# Swaps in a minibinder against a YqgF/RNase H-like protein

The starting design was a helical minibinder of 74 residues, set against a bacterial YqgF/RNase H-like domain-containing protein.

Target sequence: MNTVPVVLAVDPGSDKIGWAVVGYDLRTYEQGIAFVSEFHRVVRRIIAERRPEVMVMGAGTAGALVLRVLADLQIDLPVRIGDEVGSTAEARRRYFADHPPTGLWRLVPLGLQIPPRPVDDYAAVIIGERYIRTNGLAMAGT

Starting design: MSRSERDEVLRLMALALEAMDDDLDRAIAFLERQAARGDSTPFADYLIRLFRNGGREEVRRLIEDFREYRRRRQ

A model of the two together, with the target as the first chain:
Amino acid sequence: MNTVPVVLAVDPGSDKIGWAVVGYDLRTYEQGIAFVSEFHRVVRRIIAERRPEVMVMGAGTAGALVLRVLADLQIDLPVRIGDEVGSTAEARRRYFADHPPTGLWRLVPLGLQIPPRPVDDYAAVIIGERYIRTNGLAMAGT
Amino acid sequence: MSRSERDEVLRLMALALEAMDDDLDRAIAFLERQAARGDSTPFADYLIRLFRNGGREEVRRLIEDFREYRRRRQ
């Protein structure tokens, strides 16, 4: 059980959803990617195991799919709209920070490399971190 | 209330309407459940009050005006 409050950050897509559990200490406790059809399992598990205070969600049109999941499961976890501006580009950089190129790829500028998988989970981490930086300081100051 | 607070609530309501098959009653109930958990804002409270005081058409217009505002900026 976490002793630090956490949020469930979500980067919704049309067929897959990036998600991340980010703490007010700015640590990422868990992250992943789920198909939309399986996201209900992830939400139930994260609520049970991590007890997030809020879901922070990107505002793209696929966000309606996420809200439908919450409504269908009668989950009353509060939902806030997160700042996703430039999050995909930052997610790409975060991916390569965690997975530096190896071999001859070290000679190729990162701007010319594309991650070998989706990075929606990293986008969710960034959304969560931004929310905490903005709202965690406000909550601490009150 | 800030412009970003208003925009956030309206964007959430637009998504909730879509998620709930354009059922404004269900979308407002969703917002009310968040407020009951202590996660409300002055603009969210305003929308709920407006709806409950018979302002259904006004609430729907606010959401549609927001959608049009966003389209103009794209």

Binder helix 1 lay across a target helix (A64, L67, R68) and a neighbouring strand (V79, R80, I81). Binder helix 2 added F30 against target L67 and V79, with Q34 and R37 along the stretch from target D76 to V79. Binder E8 and D39 formed salt bridges with target R80, D21 with target R68, and R37 with target D76.

All structures and binding effects here are model predictions, and experiments might show something different. Each candidate was built on the baseline, the best design up to that point, and compared with it.

## Around the target strand

Once E8D was made, the binder was predicted to grip the target more tightly than the starting design did. This helix 1 glutamate had bridged to target R80, hydrogen-bonded to the backbone of I81 and packed against that residue. The shorter aspartate kept only the packing. Elsewhere, binder L15 gained target G63 and binder F30 lost target L67. These contacts did not readily explain the gain. E8D entered the baseline.

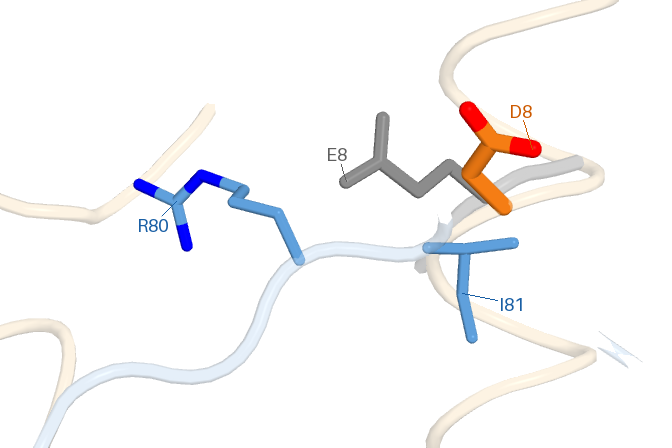
E8D beside target R80 and I81, with the old side chain in gray, the new one in orange and target residues in blue. Dashes in these pictures mark polar contacts in a single prediction; the description keeps to bonds found in a majority of the models.

Benchmarked against the baseline, the candidate with R11L and D39L ranked higher for predicted binding. In helix 1, R11 had packed on target A59, and leucine reached both A59 and I81. In the loop, L39 gave up the salt bridge to target R80, kept P78 and added V54. Nonpolar side chains plausibly suited these nonpolar patches, though neither swap could be credited alone. Both were carried forward.

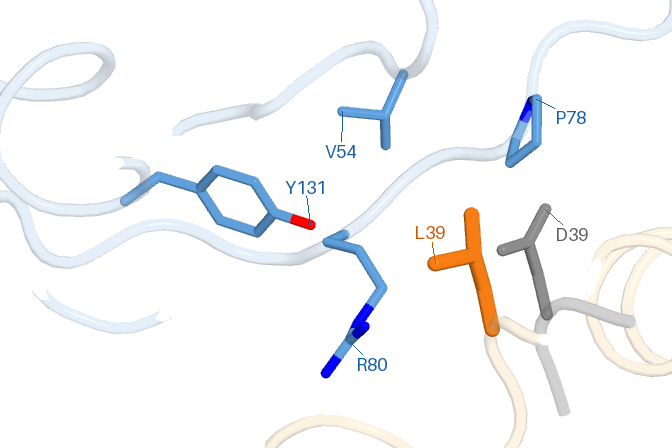
D39L with target V54, P78, R80 and Y131.

## Helix 1 across the target helix and strand

The next candidate combined A19L and M20Y, and the computed verdict was a severely impaired binder. Binder A19 had nestled against target A64, L67 and R68, with a backbone hydrogen bond to R68. Leucine lost A64 and that bond, and the nearby salt bridge from binder D21 to R68 disappeared. M20 had only grazed target A71, and tyrosine found no lasting contact. Crowding at position 19 was a possible cause, and the pair was dropped.

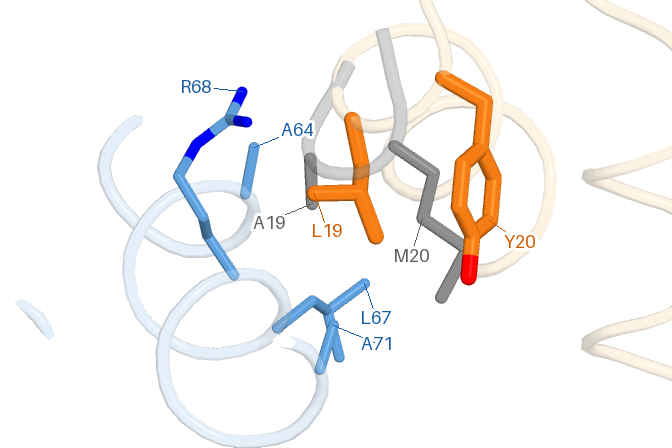
A19L and M20Y with target A64, L67, R68 and A71.

With A19W alone, the binder was expected to hold the target far more loosely than the baseline did. The candidate could not be placed with confidence, so no new contacts could be read. Alanine's snug fit against the target helix probably left no room for an indole ring. The baseline stood.

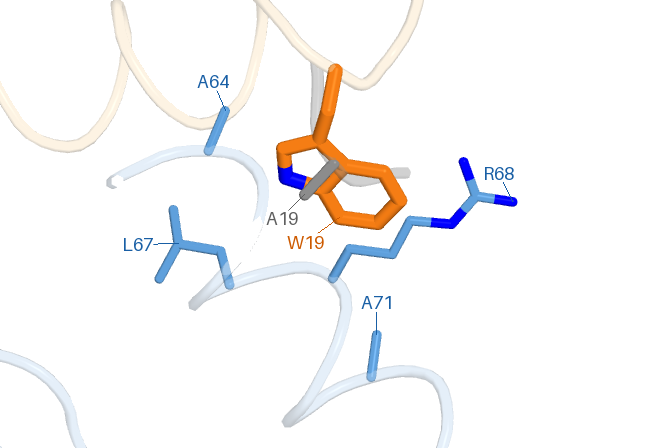
A19W with target A64, L67, R68 and A71.

The candidate carrying L12E and M20L ranked far below the baseline for predicted binding. Binder L12 had packed on target V79 and I81, while M20 was peripheral. No reliable pose emerged. A carboxylate against that hydrophobic strand would likely be costly, although the two swaps were not separated. Neither was kept.

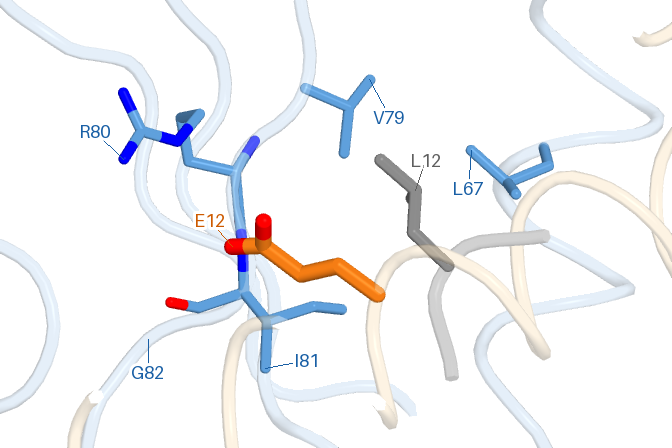
L12E, overlaid on the baseline's pose, with target L67, V79, R80, I81 and G82.

For L12V with A19D, the prediction was a greatly weakened binder. Again the pose was uncertain. Valine may have been too short to cover target V79 and I81, and aspartate brought charge and bulk to the tight spot beside target A64 and L67. Either could have been responsible, and both were discarded.

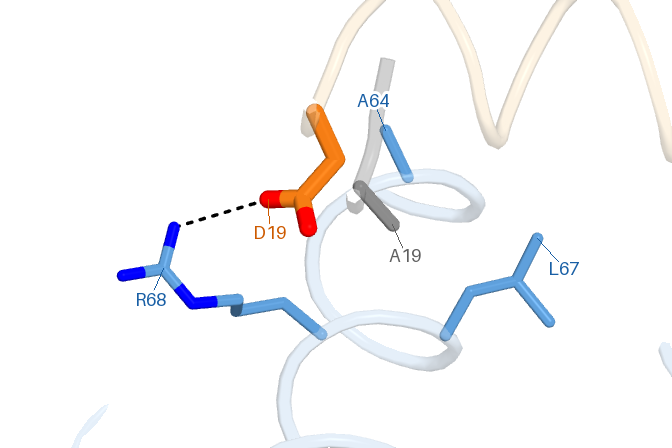
A19D with target A64, L67 and R68.

After L12F and R26M, the modelled grip was looser than the baseline's. Phenylalanine kept target V79 but traded I81 for L67. Binder F30 moved from V79 to L67, and binder D8 and L15 lost I81 and A64 respectively. In helix 2, R26 had just brushed target A71, and methionine made no stable contact. The ring may have disturbed the surrounding packing, though its effect was not isolated. The pair was set aside.

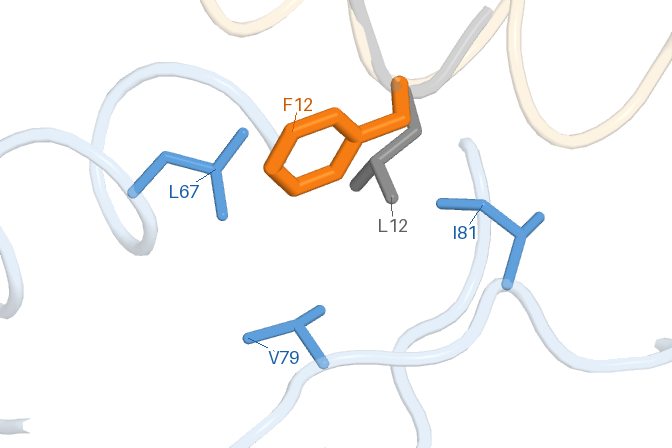
L12F with target L67, V79 and I81.

Set against the baseline, L15Y with D21Y ranked much lower for predicted binding. Binder L15 had rested on target T61 and A64. Tyrosine spread over M57, G63, A64 and L67 and hydrogen-bonded to the backbone of A59 and G60. Y21 lost the salt bridge to target R68, which binder D22 took up, while binder R26 came near R68's like charge. Binder F30 and Q34 both lost their hold on target V79. Wider contact at one position apparently did not offset disruption elsewhere, and neither swap was retained.

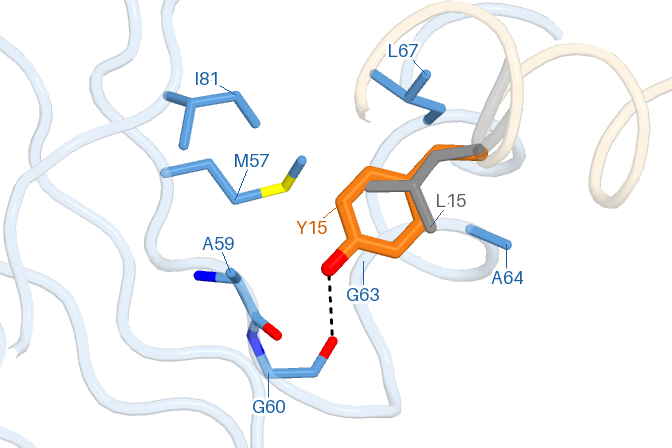
L15Y with target M57, A59, G60, G63, A64, L67 and I81.

## Positions in helices 1 and 2

M13L and A35V came together, and the computed verdict was an improved binder. Neither position, 13 in helix 1 or 35 in helix 2, touched the target consistently before or after. Elsewhere, binder F30 regained target L67, and binder L39 shifted from target V54 to R80. An indirect effect on the binder's own packing was possible, but the contacts did not settle the cause. Both swaps joined the baseline.

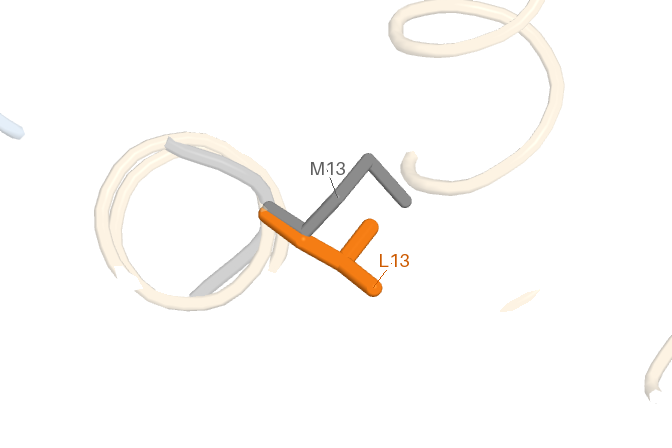
M13L, with no target residue close enough to be drawn.

## The target-facing side of helix 1

With L15R and A19G in place, the binder was predicted to grip less tightly than the new baseline. Binder L15 had packed on target G63 and A64. Arginine kept both, added T61 and hydrogen-bonded to the backbone of A59 and G60, while binder R70 lost its own bond to A59. G19 kept the backbone bond to target R68 but lost alanine's packing. This candidate could not apportion the loss and was not adopted.

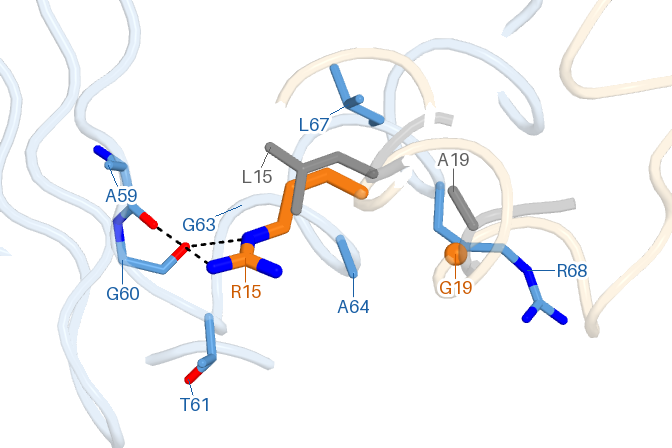
L15R and A19G with target A59, G60, T61, G63, A64, L67 and R68.

The A16P candidate fell far below the baseline in predicted binding. Binder A16 had only skimmed target L67. Proline packed against it, but neighbouring binder L15 lost target G63 and A64. Proline lacks the amide hydrogen that a helix needs, so it probably distorted helix 1. Alanine stayed.

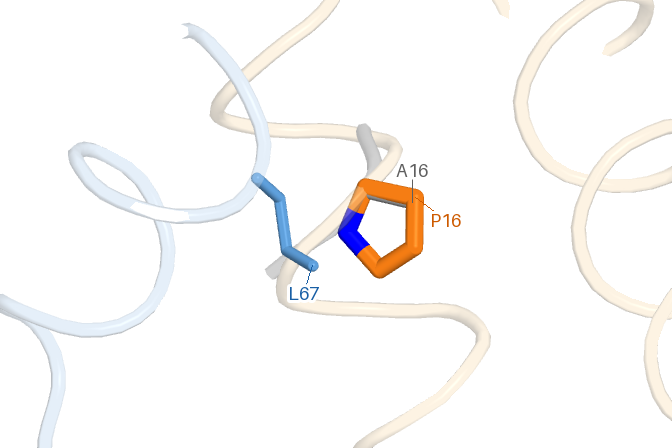
A16P beside target L67.

For L15M with A16G, the predicted result was an impaired binder. Methionine kept target G63 but exchanged A64 for A59, and glycine, like alanine, hardly reached target L67. Glycine's flexibility may have loosened the helix, or the lost A64 contact may have mattered. The baseline was unchanged.

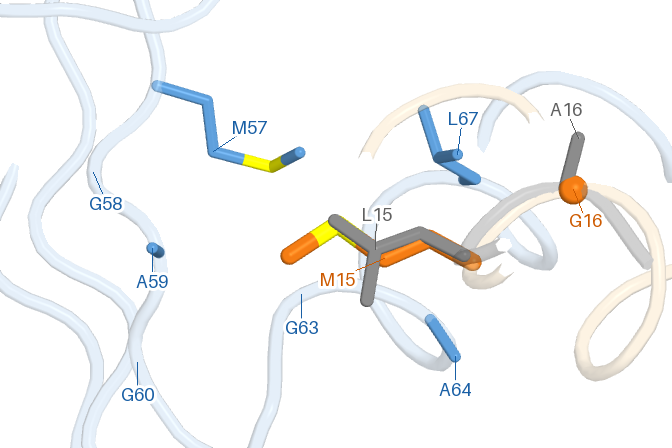
L15M and A16G with target M57, G58, A59, G60, G63, A64 and L67.

Once A19G was made on its own, the expected grip was weaker than the baseline's. The backbone bond to target R68 survived, but packing on A64, L67 and R68 vanished with the methyl group. Since larger residues had also fared poorly, the site seemed sized for alanine, which was kept.

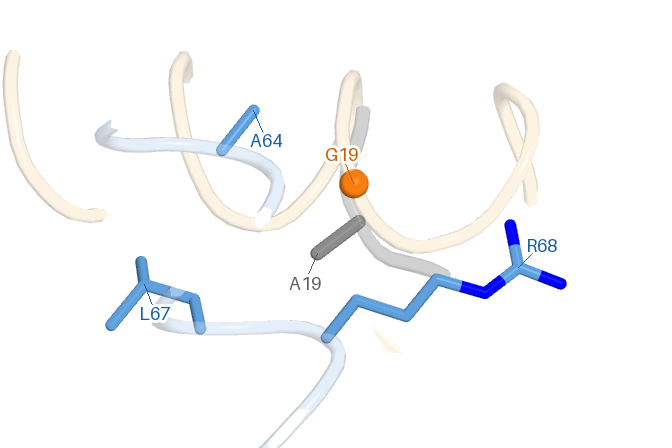
A19G with target A64, L67 and R68.

Compared with the baseline, L15R alone ranked lower for predicted binding. Arginine retained target G63 and A64 and added a hydrogen bond to the backbone of A59. That bond may not have repaid the cost of stripping water from a charged group. The swap was dropped.

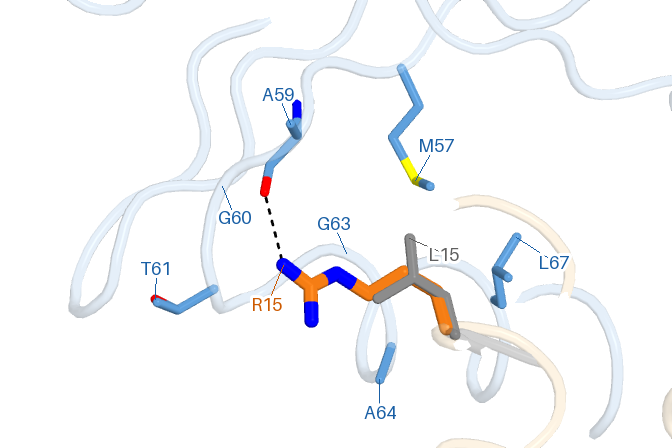
L15R with target M57, A59, G60, T61, G63, A64 and L67.

For L15Q, the computed verdict was a poorer binder. Glutamine also preserved the packing on target G63 and A64, and hydrogen-bonded to the backbone of G60. Because it was neutral, charge alone could not explain the results at this position. Leucine's compact, nonpolar shape seemed the better match, and it remained.

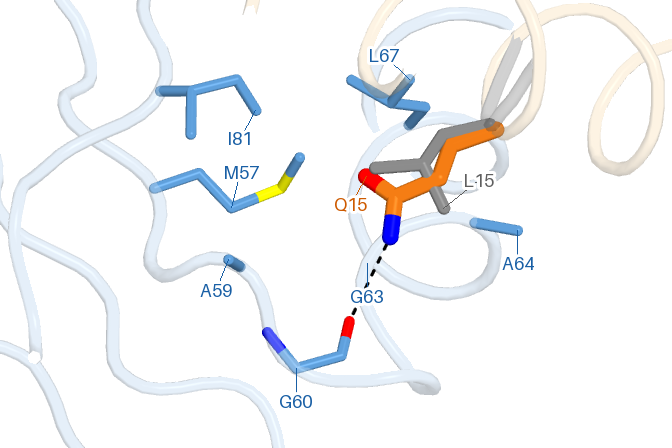
L15Q with target M57, A59, G60, G63, A64, L67 and I81.

After L12I, the binder was predicted to hold the target more loosely than the baseline did. Isoleucine kept target I81 but lost V79, as did binder F30, although binder Q34 gained packing there. Branching next to the backbone probably changed the fit, suggesting that shape mattered as well as hydrophobicity. L12 stayed.

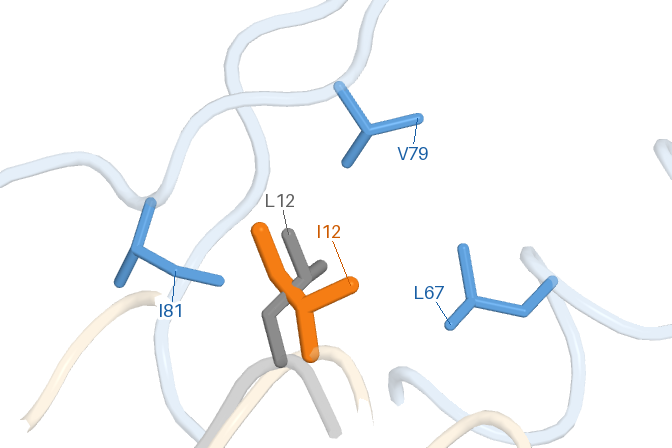
L12I with target L67, V79 and I81.

## What this target wants from a binder

The best design carried E8D, R11L, M13L, A35V and D39L. It ranked far above the start for predicted binding, with a confidently modelled interface.

Final design: MSRSERDDVLLLLALALEAMDDDLDRAIAFLERQVARGLSTPFADYLIRLFRNGGREEVRRLIEDFREYRRRRQ

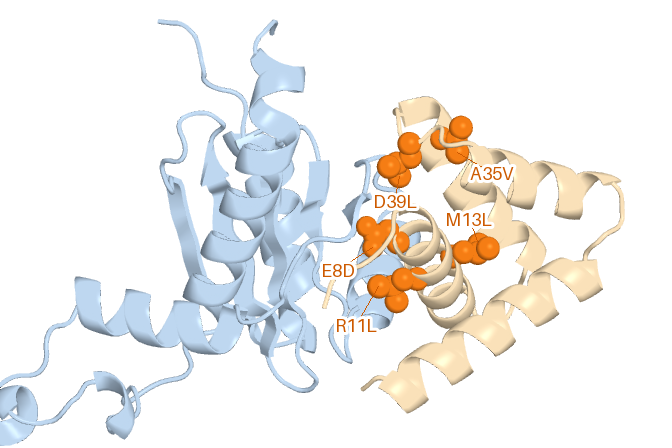
The final complex, with the target in pale blue, the binder in pale orange and the side chains that differ from the start as orange spheres.

The predictions favored a nonpolar face on binder helix 1: leucine at 11 against target A59 and I81, leucine at 12 on V79 and I81, leucine at 15 on G63 and A64, and alanine at 19 against A64, L67 and R68. Binder F30 completed the patch over L67 and V79.

Around that patch, the preferred design kept salt bridges from binder D21 to target R68 and from binder R37 to target D76, plus hydrogen bonds to the target backbone from binder R3, Q34, R37 and R70. The starting salt bridges to target R80 appeared dispensable, with the shorter aspartate favored at 8 and leucine at 39, the latter tested only alongside R11L.

The predictions argued against enlarging or removing the side chain at 19, reshaping or charging L12, making position 15 polar or bulky, and putting helix-breaking residues at 16. Close fit appeared to count for more than extra hydrogen bonds.